# Nanobody substitutions against a Legionella TIGR02444 family protein

The target was the TIGR02444 family protein from Legionella jordanis.

Target sequence: MPNNILIAEMNNPFWQFSLRVYHCRQVRESCLNLQDQFHVNVNLLLLCLWLSMYVEPIEQEEFLSACHAIKNWQDYLTIPLRKLRQFLKTEISNDWLKNFYHQLLQDELISEAYQQHQLFLHFKDKQRSKPEENKQLAFCYLQWLFTDSQLDADESTLINFINILCAAFEDES

Starting nanobody, numbered sequentially: EVQLVESGGGVVQPGGSLRLSCVASRIAISPNSTAWYRQTPGNQRDWLATIYKKGSTFYADSVKGRFTVSRDNAKNTVYLQMNSLRPEDTALYYCRDGSRKYWGQGTLVTVSS

Computed backbone of the complex, before any changes:
């Protein structure tokens, strides 16, 4: 049985989208590679795609405001939990530590879900009635994200990420 | 307080064209983005197109290739050029500053033979 302790109010359309695409191995690998290479928040990578499909085009200031709103949570809660869990993973030698590792993993996942809930609340009033793929808009949002973070990714990297996520979304019917 | 006012609606035959205008009620207002929507009775407003101040444009699939959004900065006006109109394009059309939730009265477009 999964150790998923998602609270019902945290189960929102952005979380559902993220679960749908993150089920694909290629999506997980692409997100983690970008996170490892650029130190970019995977939730914000996923947000760019979700916004492009489900939300009316937004202002750059609105997008960046949402990104900044979860920055302290990321820096002071999610990242530290991840570091603690990663350390403990290397130390697993008995069932006590294995259970402790799983507890930290669950707490880290809850902290990720909280970020997604906050991001969803930022844009819920602008949701479209019919989601549509819009790769050009997704590229625009990714450029805003990377420019604001002073990250230098070439266009082909961003386009490849968009193609991987869009393909994964379509395969989940 | 800024209002955007829609105009240019009317009755056209299928296959026809119309150009809608979106004008700020106050002179020299230049929103960061302007978006077009349409609404039929009993339904939610559907987003159609957005133009950003820097010139980038985005369209819903239902109108892509047929509708064009453009801006004349000198007149503080945003246009929606609608070509190859179909009966399902019949609706009340609205423009909105992308950062605000203000709605005007709209302009009616009727596509009918």
């Amino acid at each position: 049985m999964p150790n998923n302790i998602l609270i019902a109010e945290m189960n929102n359309p952005f979380w559902q989208f993220s679960l749908r695409v993150y089920h694909c191995r290629q999506v997980r690998e692409s997100c983690l590679n970008l996170q490892d290479q650029f130190h970019v928040n995977v939730n914000l990578l996923l947000l760019c795609l979700w916004l492009s499909m489900y939300v009316e085009p937004i202002e750059q200031e609105e997008f960046l405001s949402a990104c900044h709103a979860i920055k302290n949570w990321q820096d002071y809660l999610t990242i530290p939990l991840r570091k603690l869990r990663q350390f403990l993973k290397t130390e697993i030698s008995n069932d006590w530590l294995k259970n402790f590792y799983h507890q930290l993993l669950q707490d880290e996942l809850i902290s990720e879900a909280y970020q997604q809930h906050q991001l969803f609340l930022h844009f819920k009033d602008k949701q479209r009635s019919k989601p549509e793929e819009n790769k050009q808009l997704a590229f625009c949002y990714l450029q805003w994200l990377f420019t604001d973070s002073q990250l230098d990714a070439d266009e082909s990297t961003l386009i490849n990420f968009i193609n991987i996520l869009c393909a994964a979304f379509e395969d989940e019917s | 307080e800024v209002q955007l006012v829609e105009s240019g609606g009317g009755v056209v035959q299928p296959g026809g064209s119309l150009r809608l205008s979106c004008v700020a009620s106050r002179i020299a207002i230049s929103p960061n983005s302007t978006a077009w929507y349409r609404q039929t009775p009993g339904n939610q407003r559907d987003w159609l197109a957005t133009i950003y101040k820097k010139g980038s444009t985005f369209y819903a699939d239902s109108v892509k290739g047929r509708f064009t959004v453009s801006r004349d900065n000198a007149k503080n006006t945003v246009y929606l050029q609608m070509n190859s109109l179909r009966p399902e394009d019949t609706a009340l059309y609205y423009c909105r500053d992308g950062s605000r939730k203000y709605w005007g009265q709209g302009t009616l477009v009727t596509v009918s033979s």

All structures and binding effects described here came from computation, not from experiment.

## The CDR2 and CDR3 side chains

The first variant, Ser99→Pro in the binder's CDR3, was predicted to weaken binding relative to the starting design. Ser99 had only grazed the target's Glu59, and the proline variant could not be placed reliably on the target. With so little contact to lose, the cause may have been the backbone, since proline restricts loop shape and lacks an amide hydrogen.

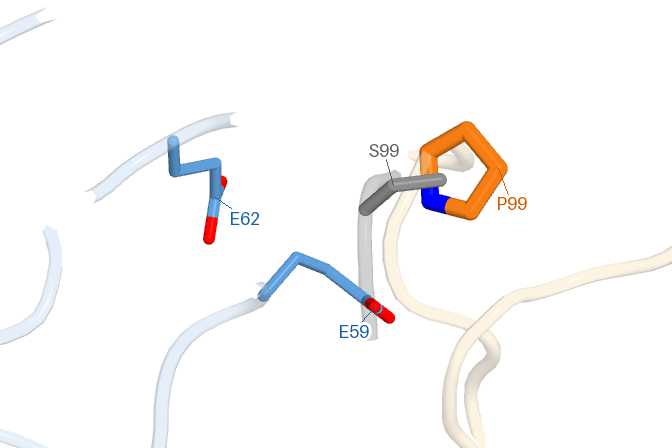
Ser99→Pro laid onto the earlier pose near target Glu59 and Glu62, with the old side chain gray, the new one orange and target residues blue. The close-ups each come from a single predicted structure, whose polar contacts are dashed; the text counts only contacts that most of the models share.

Tyr52→Arg + Asp97→Ser underperformed the starting design in silico. The binder's Tyr52, in CDR2, had hydrogen-bonded to the backbone of target Ile58 and packed against Trp144, while Asp97 in CDR3 sat near the similarly charged target Glu59. The variant gave no trustworthy pose. Losing the aromatic ring may have outweighed any relief of repulsion, but neither substitution was tested alone.

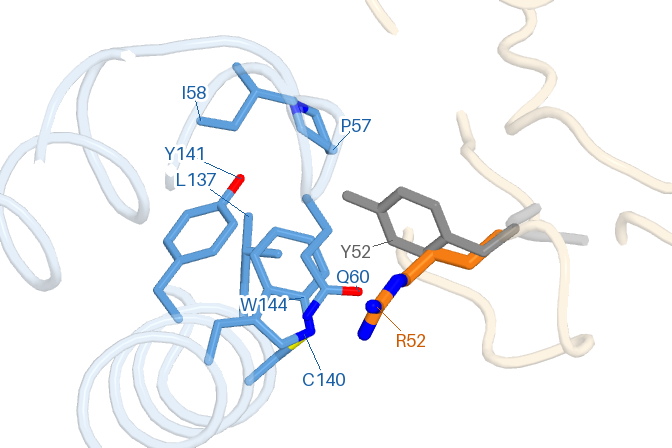
Tyr52→Arg overlaid on the earlier pose, with target residues including Ile58, Tyr141 and Trp144.

Phe58→Ile, in CDR2, was expected to hurt as well. The phenyl ring had rested against Gln136 and Leu137 on a target helix, and with isoleucine the binding mode became uncertain. Both residues are hydrophobic, so reach and shape probably mattered: a shorter, branched side chain cannot cover a surface as a flat ring does.

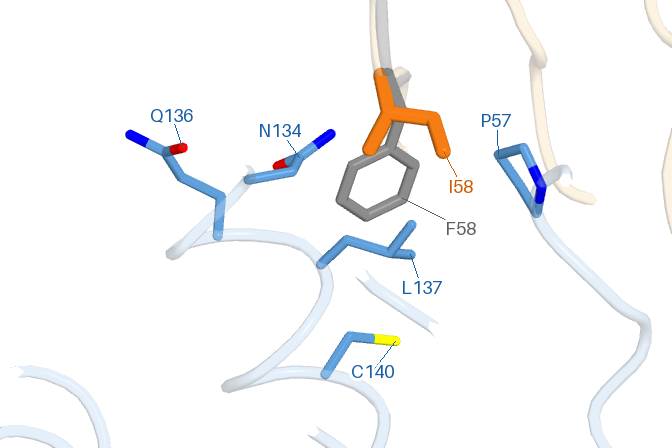
Phe58→Ile superimposed on the earlier pose beside target Gln136, Leu137 and Cys140.

Ser56→Asn + Arg100→Lys was predicted to strengthen binding greatly, and this variant became the current lead. Binder position 56, in CDR2, went from no consistent contact to a light touch on target Cys140. Position 100, in CDR3, made no lasting contact as either arginine or lysine. These contacts did not explain so large a gain, and neither substitution could be credited separately.

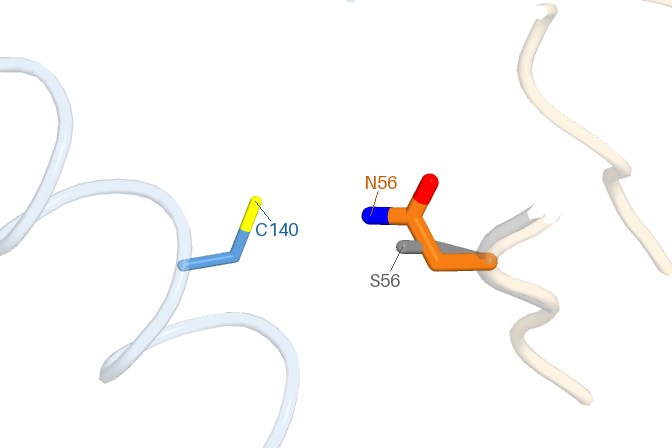
Ser56→Asn shown with target Cys140.

## Around target Glu56, Glu59 and the Gln136–Cys140 helix

With Arg96→Tyr in CDR3, the nanobody was expected to be a much weaker binder than the current lead. Arg96 had formed a salt bridge with target Glu56 in the starting design, though it only brushed that residue in this lead. The tyrosine variant had no dependable pose. A positive charge may have suited this acidic neighborhood even without a close ion pair.

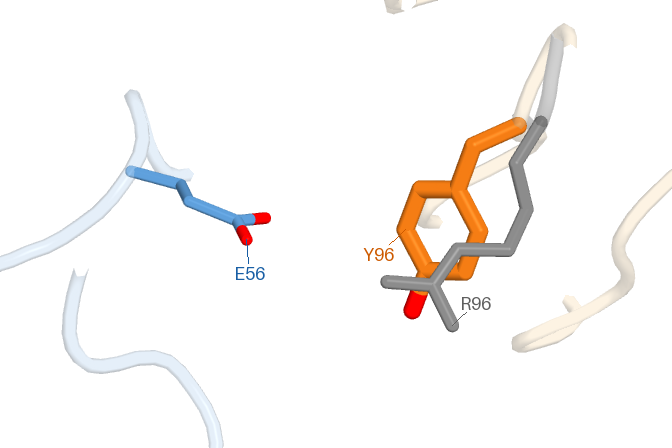
Arg96→Tyr placed on the earlier pose next to target Glu56.

Phe58→Ile, tried again on the current lead, was far inferior by the score. Here the binder's ring packed against target Cys140 as well as Gln136 and Leu137, and isoleucine again left the complex unresolved. The larger penalty was consistent with the ring having more packing to lose.

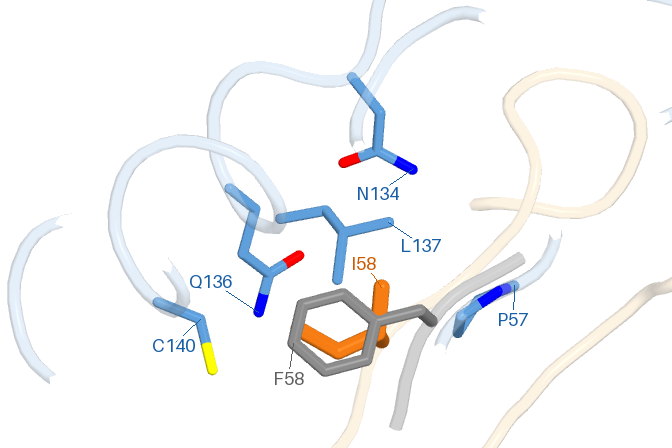
Ser56 aside, the Phe58→Ile substitution shown with target Gln136, Leu137 and Cys140.

Ser99→Pro was also revisited, and it underperformed the current lead by a wide margin in silico. The serine still made only glancing contact with target Glu59, and proline again yielded no credible pose. Seeing this in both backgrounds supported the idea that CDR3 needed a backbone shape or hydrogen bond that proline could not provide.

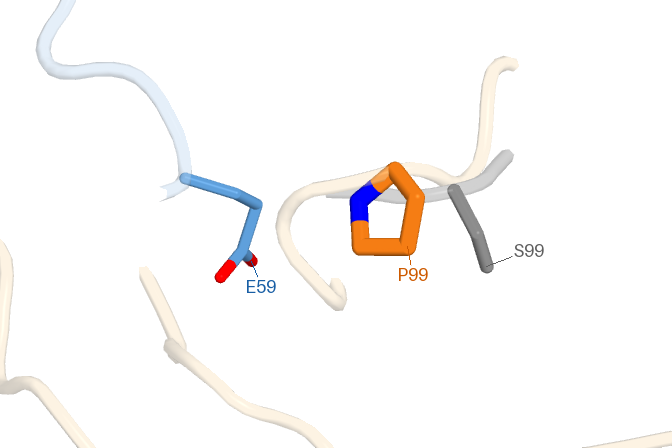
Ser99→Pro shown beside target Glu59.

Next door in CDR3, Gly98→Val was expected to hurt badly. Glycine had lain at the very edge of contact with target Glu59, and the valine variant could not be positioned with confidence. Valine branches right beside the backbone, which may have crowded the loop or restricted its conformation.

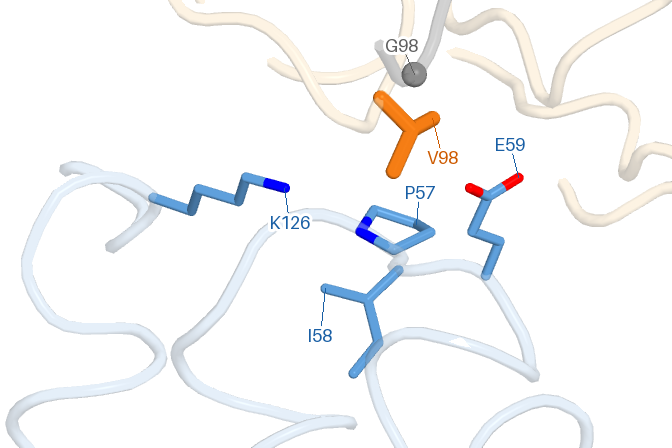
Gly98→Val among target Pro57, Ile58, Glu59 and Lys126.

Ser33→Val, in CDR1, was predicted to weaken binding sharply. The serine had hydrogen-bonded to target Glu59, whereas valine merely packed against it. A carboxylate is costly to shield from water without a polar partner, so replacing a hydroxyl donor with hydrocarbon was a plausible cause.

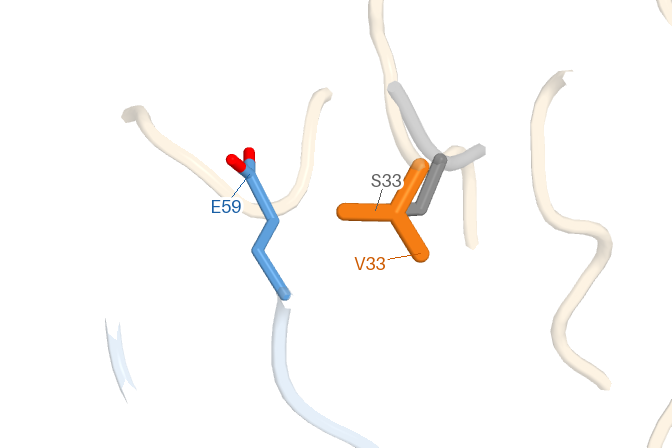
Ser33→Val facing target Glu59.

The CDR2 pair Tyr52→Asn + Phe58→Ile was expected to make a far weaker binder. Tyr52 had packed against target Ile58 and Trp144 and hydrogen-bonded to the Ile58 backbone, while the binder's Phe58 covered Gln136, Leu137 and Cys140. No reliable pose emerged with both rings gone. Phe58→Ile alone had already been very damaging in this lead, so the pair revealed little about Asn52.

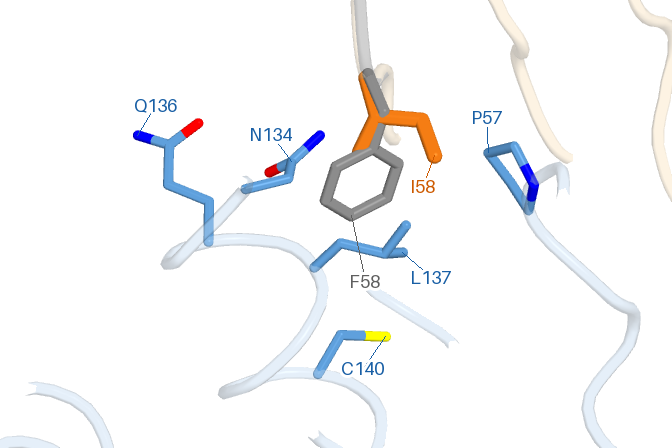
Phe58→Ile laid onto the earlier pose near target Gln136, Leu137 and Cys140.

## CDR2 beside target Pro57 and Asn134

Thr50→Val outperformed the current lead in silico and took its place. Both side chains packed against target Pro57. Valine has nearly the shape of threonine, with a methyl in place of the hydroxyl, and probably suited the nonpolar proline ring better.

Contacts also shifted elsewhere. The binder's framework residues Gln44 and Asp46 gained packing against target Ser129 and Lys130, respectively, and the backbone of binder Tyr59 formed a hydrogen bond to target Asn134. Binder Trp47 lost its packing against target Glu56. Some of the gain may therefore have come from a small reseating of the nanobody.

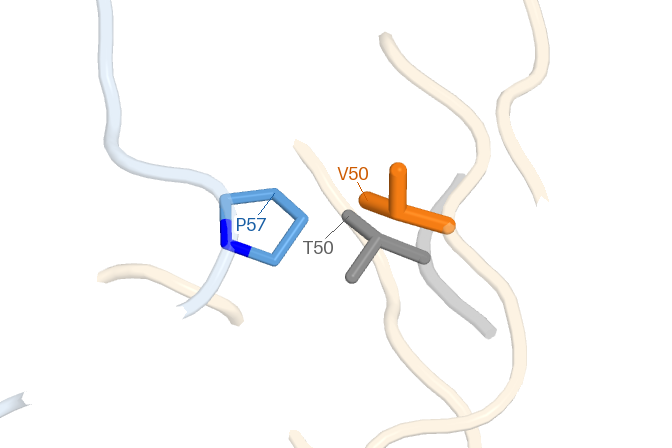
Thr50→Val against target Pro57.

Tyr59→Leu, also in CDR2, was inferior to the new lead by the score. The binder's backbone hydrogen bond to target Asn134 gave way to a marginal contact. Leucine has the same backbone groups as tyrosine, so the effect was presumably indirect, with the ring perhaps helping to hold this stretch of the nanobody in position.

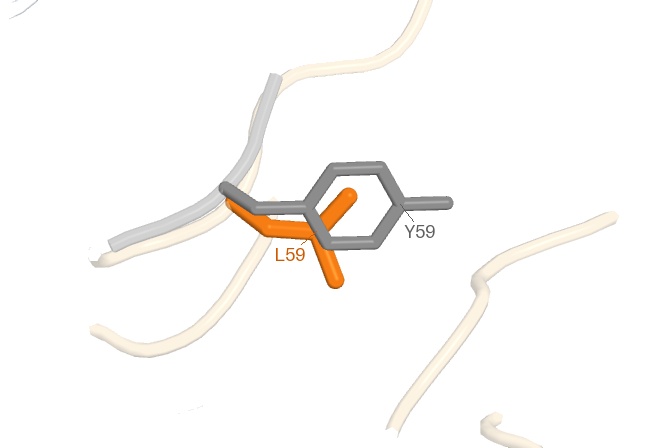
Tyr59→Leu in the binder, with no target residue near enough to be drawn.

## The target's Glu56–Glu62 stretch and the neighboring helix

Arg96→Val was predicted to weaken binding substantially. In the current lead, Arg96 formed a salt bridge with target Glu56, while valine made no sustained target contact. Binder Asp46 also lost its packing against target Lys130, and binder Asp97 no longer sat close to target Glu59. Together with the tyrosine result, this suggested a preference for a long, positive side chain here, although the salt bridge alone could not account for both outcomes.

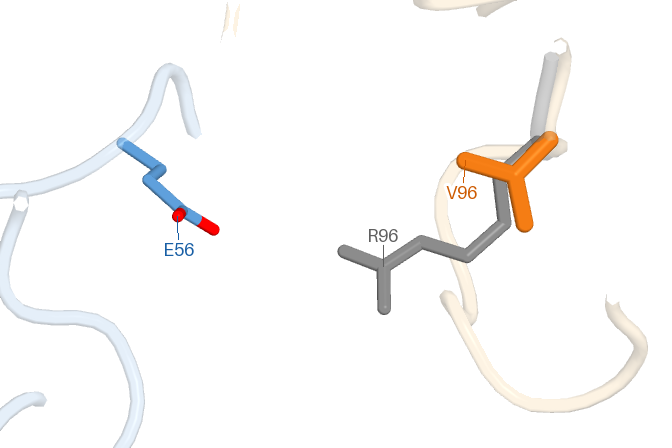
Arg96→Val shown with target Glu56.

Ser33→Asp + Asn56→Thr fell far short of the current lead in silico. Ser33 had hydrogen-bonded to and packed against target Glu59, and binder Asn56 had just reached target Cys140. The variant's placement was too uncertain to assign new contacts. Putting one carboxylate against another at position 33 was the likelier problem, given the valine result there, but a contribution from Thr56 could not be excluded.

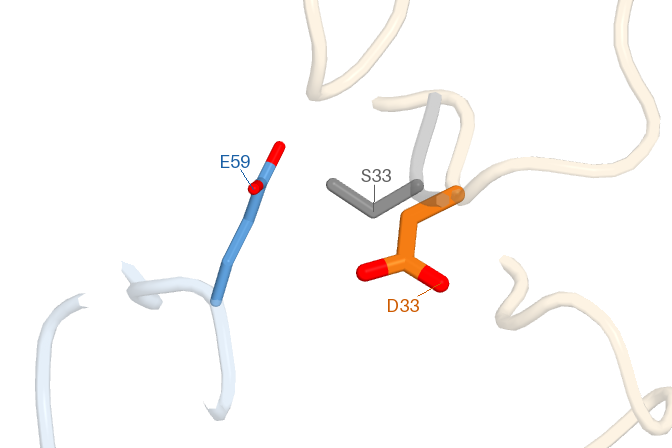
Ser33→Asp next to target Glu59.

Phe58→His was expected to hurt severely. The binder's phenylalanine had again been lying across target Gln136, Leu137 and Cys140, and histidine produced no convincing pose. Histidine kept a flat ring, but a smaller and more polar one. Taken with isoleucine, it implied that this patch needed both the size and the nonpolar face of phenylalanine.

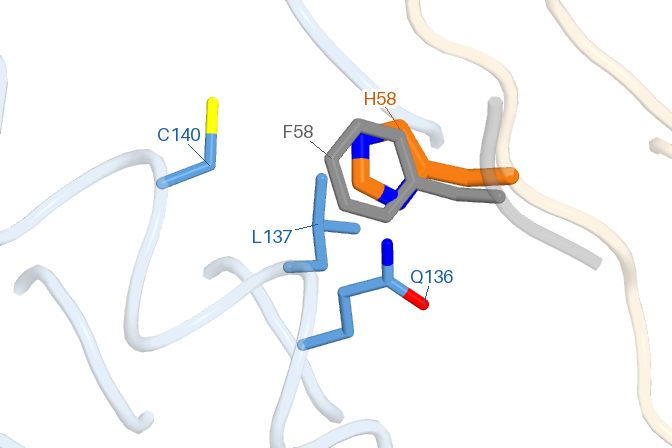
Phe58→His beside target Gln136, Leu137 and Cys140.

With Gly98→Arg, the nanobody was expected to be a weaker binder than the current lead. Where glycine had scarcely met target Glu59, arginine packed against it, hydrogen-bonded to the Pro57 backbone and formed a salt bridge with Glu62. It also approached the target's positively charged Lys126. Elsewhere, binder Trp47 regained packing against target Glu56, binder Arg96 lost its salt bridge to that residue, and binder Asp97 was no longer near target Glu59.

More contacts thus did not mean better predicted binding. Repulsion from Lys126 and the cost of removing water from a charged group may have outweighed the new bonds.

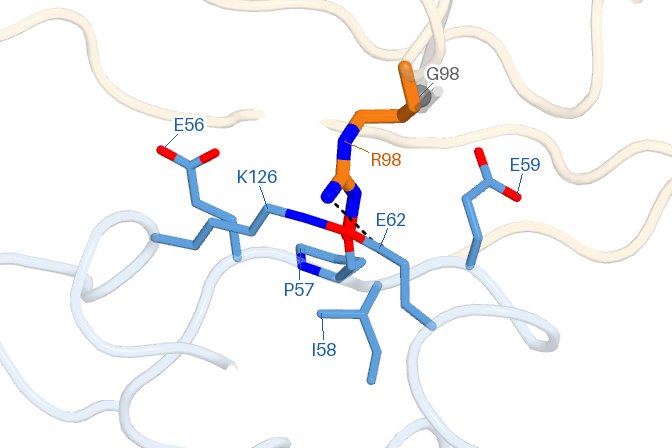
Gly98→Arg among target residues including Pro57, Glu59, Glu62 and Lys126.

Gly98→Leu was predicted to strengthen binding and became the current lead. Leucine lightly touched target Pro57 and Ile58 in addition to Glu59. Meanwhile, binder Tyr37 lost its hydrogen bond to target Glu56, Arg96 lost its salt bridge to the same residue, and binder Asp46 lost its packing against target Lys130.

The contacts did not readily explain the gain. Leucine carries no charge and branches farther from the backbone than valine, so it may have added nonpolar cover without the drawbacks of the other substitutions, although valine had been tested on an earlier lead. Because the Arg96 salt bridge disappeared with both Arg98 and Leu98, its loss could not explain their opposite outcomes.

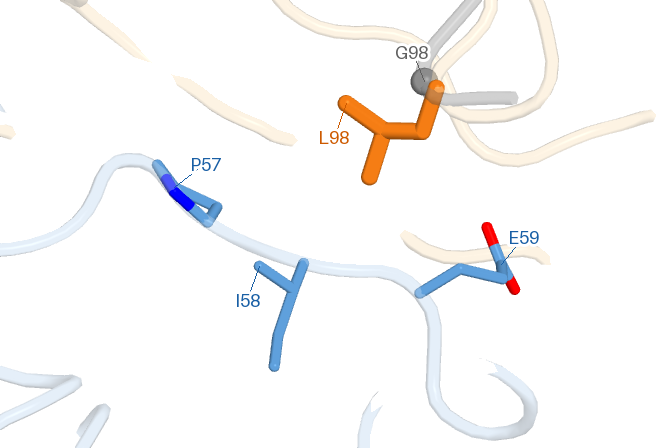
Gly98→Leu alongside target Pro57, Ile58 and Glu59.

## The interface as a whole

The best design overall carried Thr50→Val + Ser56→Asn + Gly98→Leu + Arg100→Lys. It was expected to be a much stronger binder than the starting nanobody, and its interface was modelled with confidence.

Final sequence: EVQLVESGGGVVQPGGSLRLSCVASRIAISPNSTAWYRQTPGNQRDWLAVIYKKGNTFYADSVKGRFTVSRDNAKNTVYLQMNSLRPEDTALYYCRDLSKKYWGQGTLVTVSS

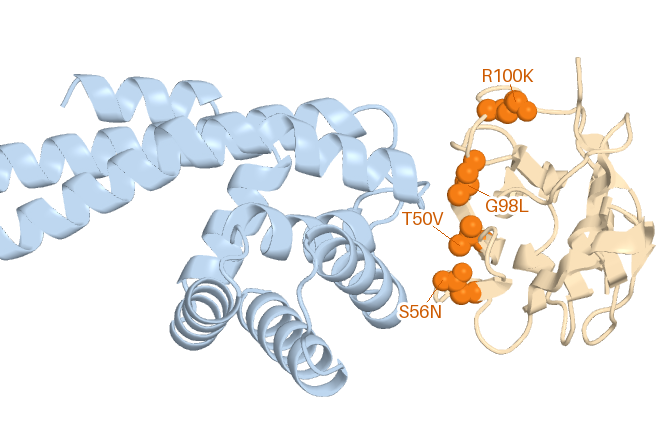
The final complex, with the target pale blue, the binder pale orange and the side chains that differ from the start as orange spheres.

The predictions favored a large, nonpolar aromatic at binder position 58 over target Gln136, Leu137 and Cys140, and a small hydrogen-bond donor, Ser33, facing target Glu59. Nonpolar Val50 suited target Pro57. Binder Tyr52 packed against target Trp144 and bonded to the Ile58 backbone, though it was never replaced on its own. Binder Tyr59 seemed to support its own backbone bond to target Asn134.

The framework supplied the rest, with binder Tyr37 on target Glu56, Gln44 and Asp46 on Ser129, and Trp47 on Pro57 and Arg128. Binder Asp61 made a backbone hydrogen bond to target Glu132 despite their like charges. None of these positions was varied.

In CDR3, the predictions favored leucine at 98 and keeping arginine at 96, even without a persistent salt bridge. Asn56 and Lys100 were supported only as a pair. The choices to avoid, by the same predictions, were isoleucine or histidine at binder position 58, leucine at 59, tyrosine or valine at 96, valine or arginine at 98, proline at 99, and a nonpolar or probably an acidic side chain at 33.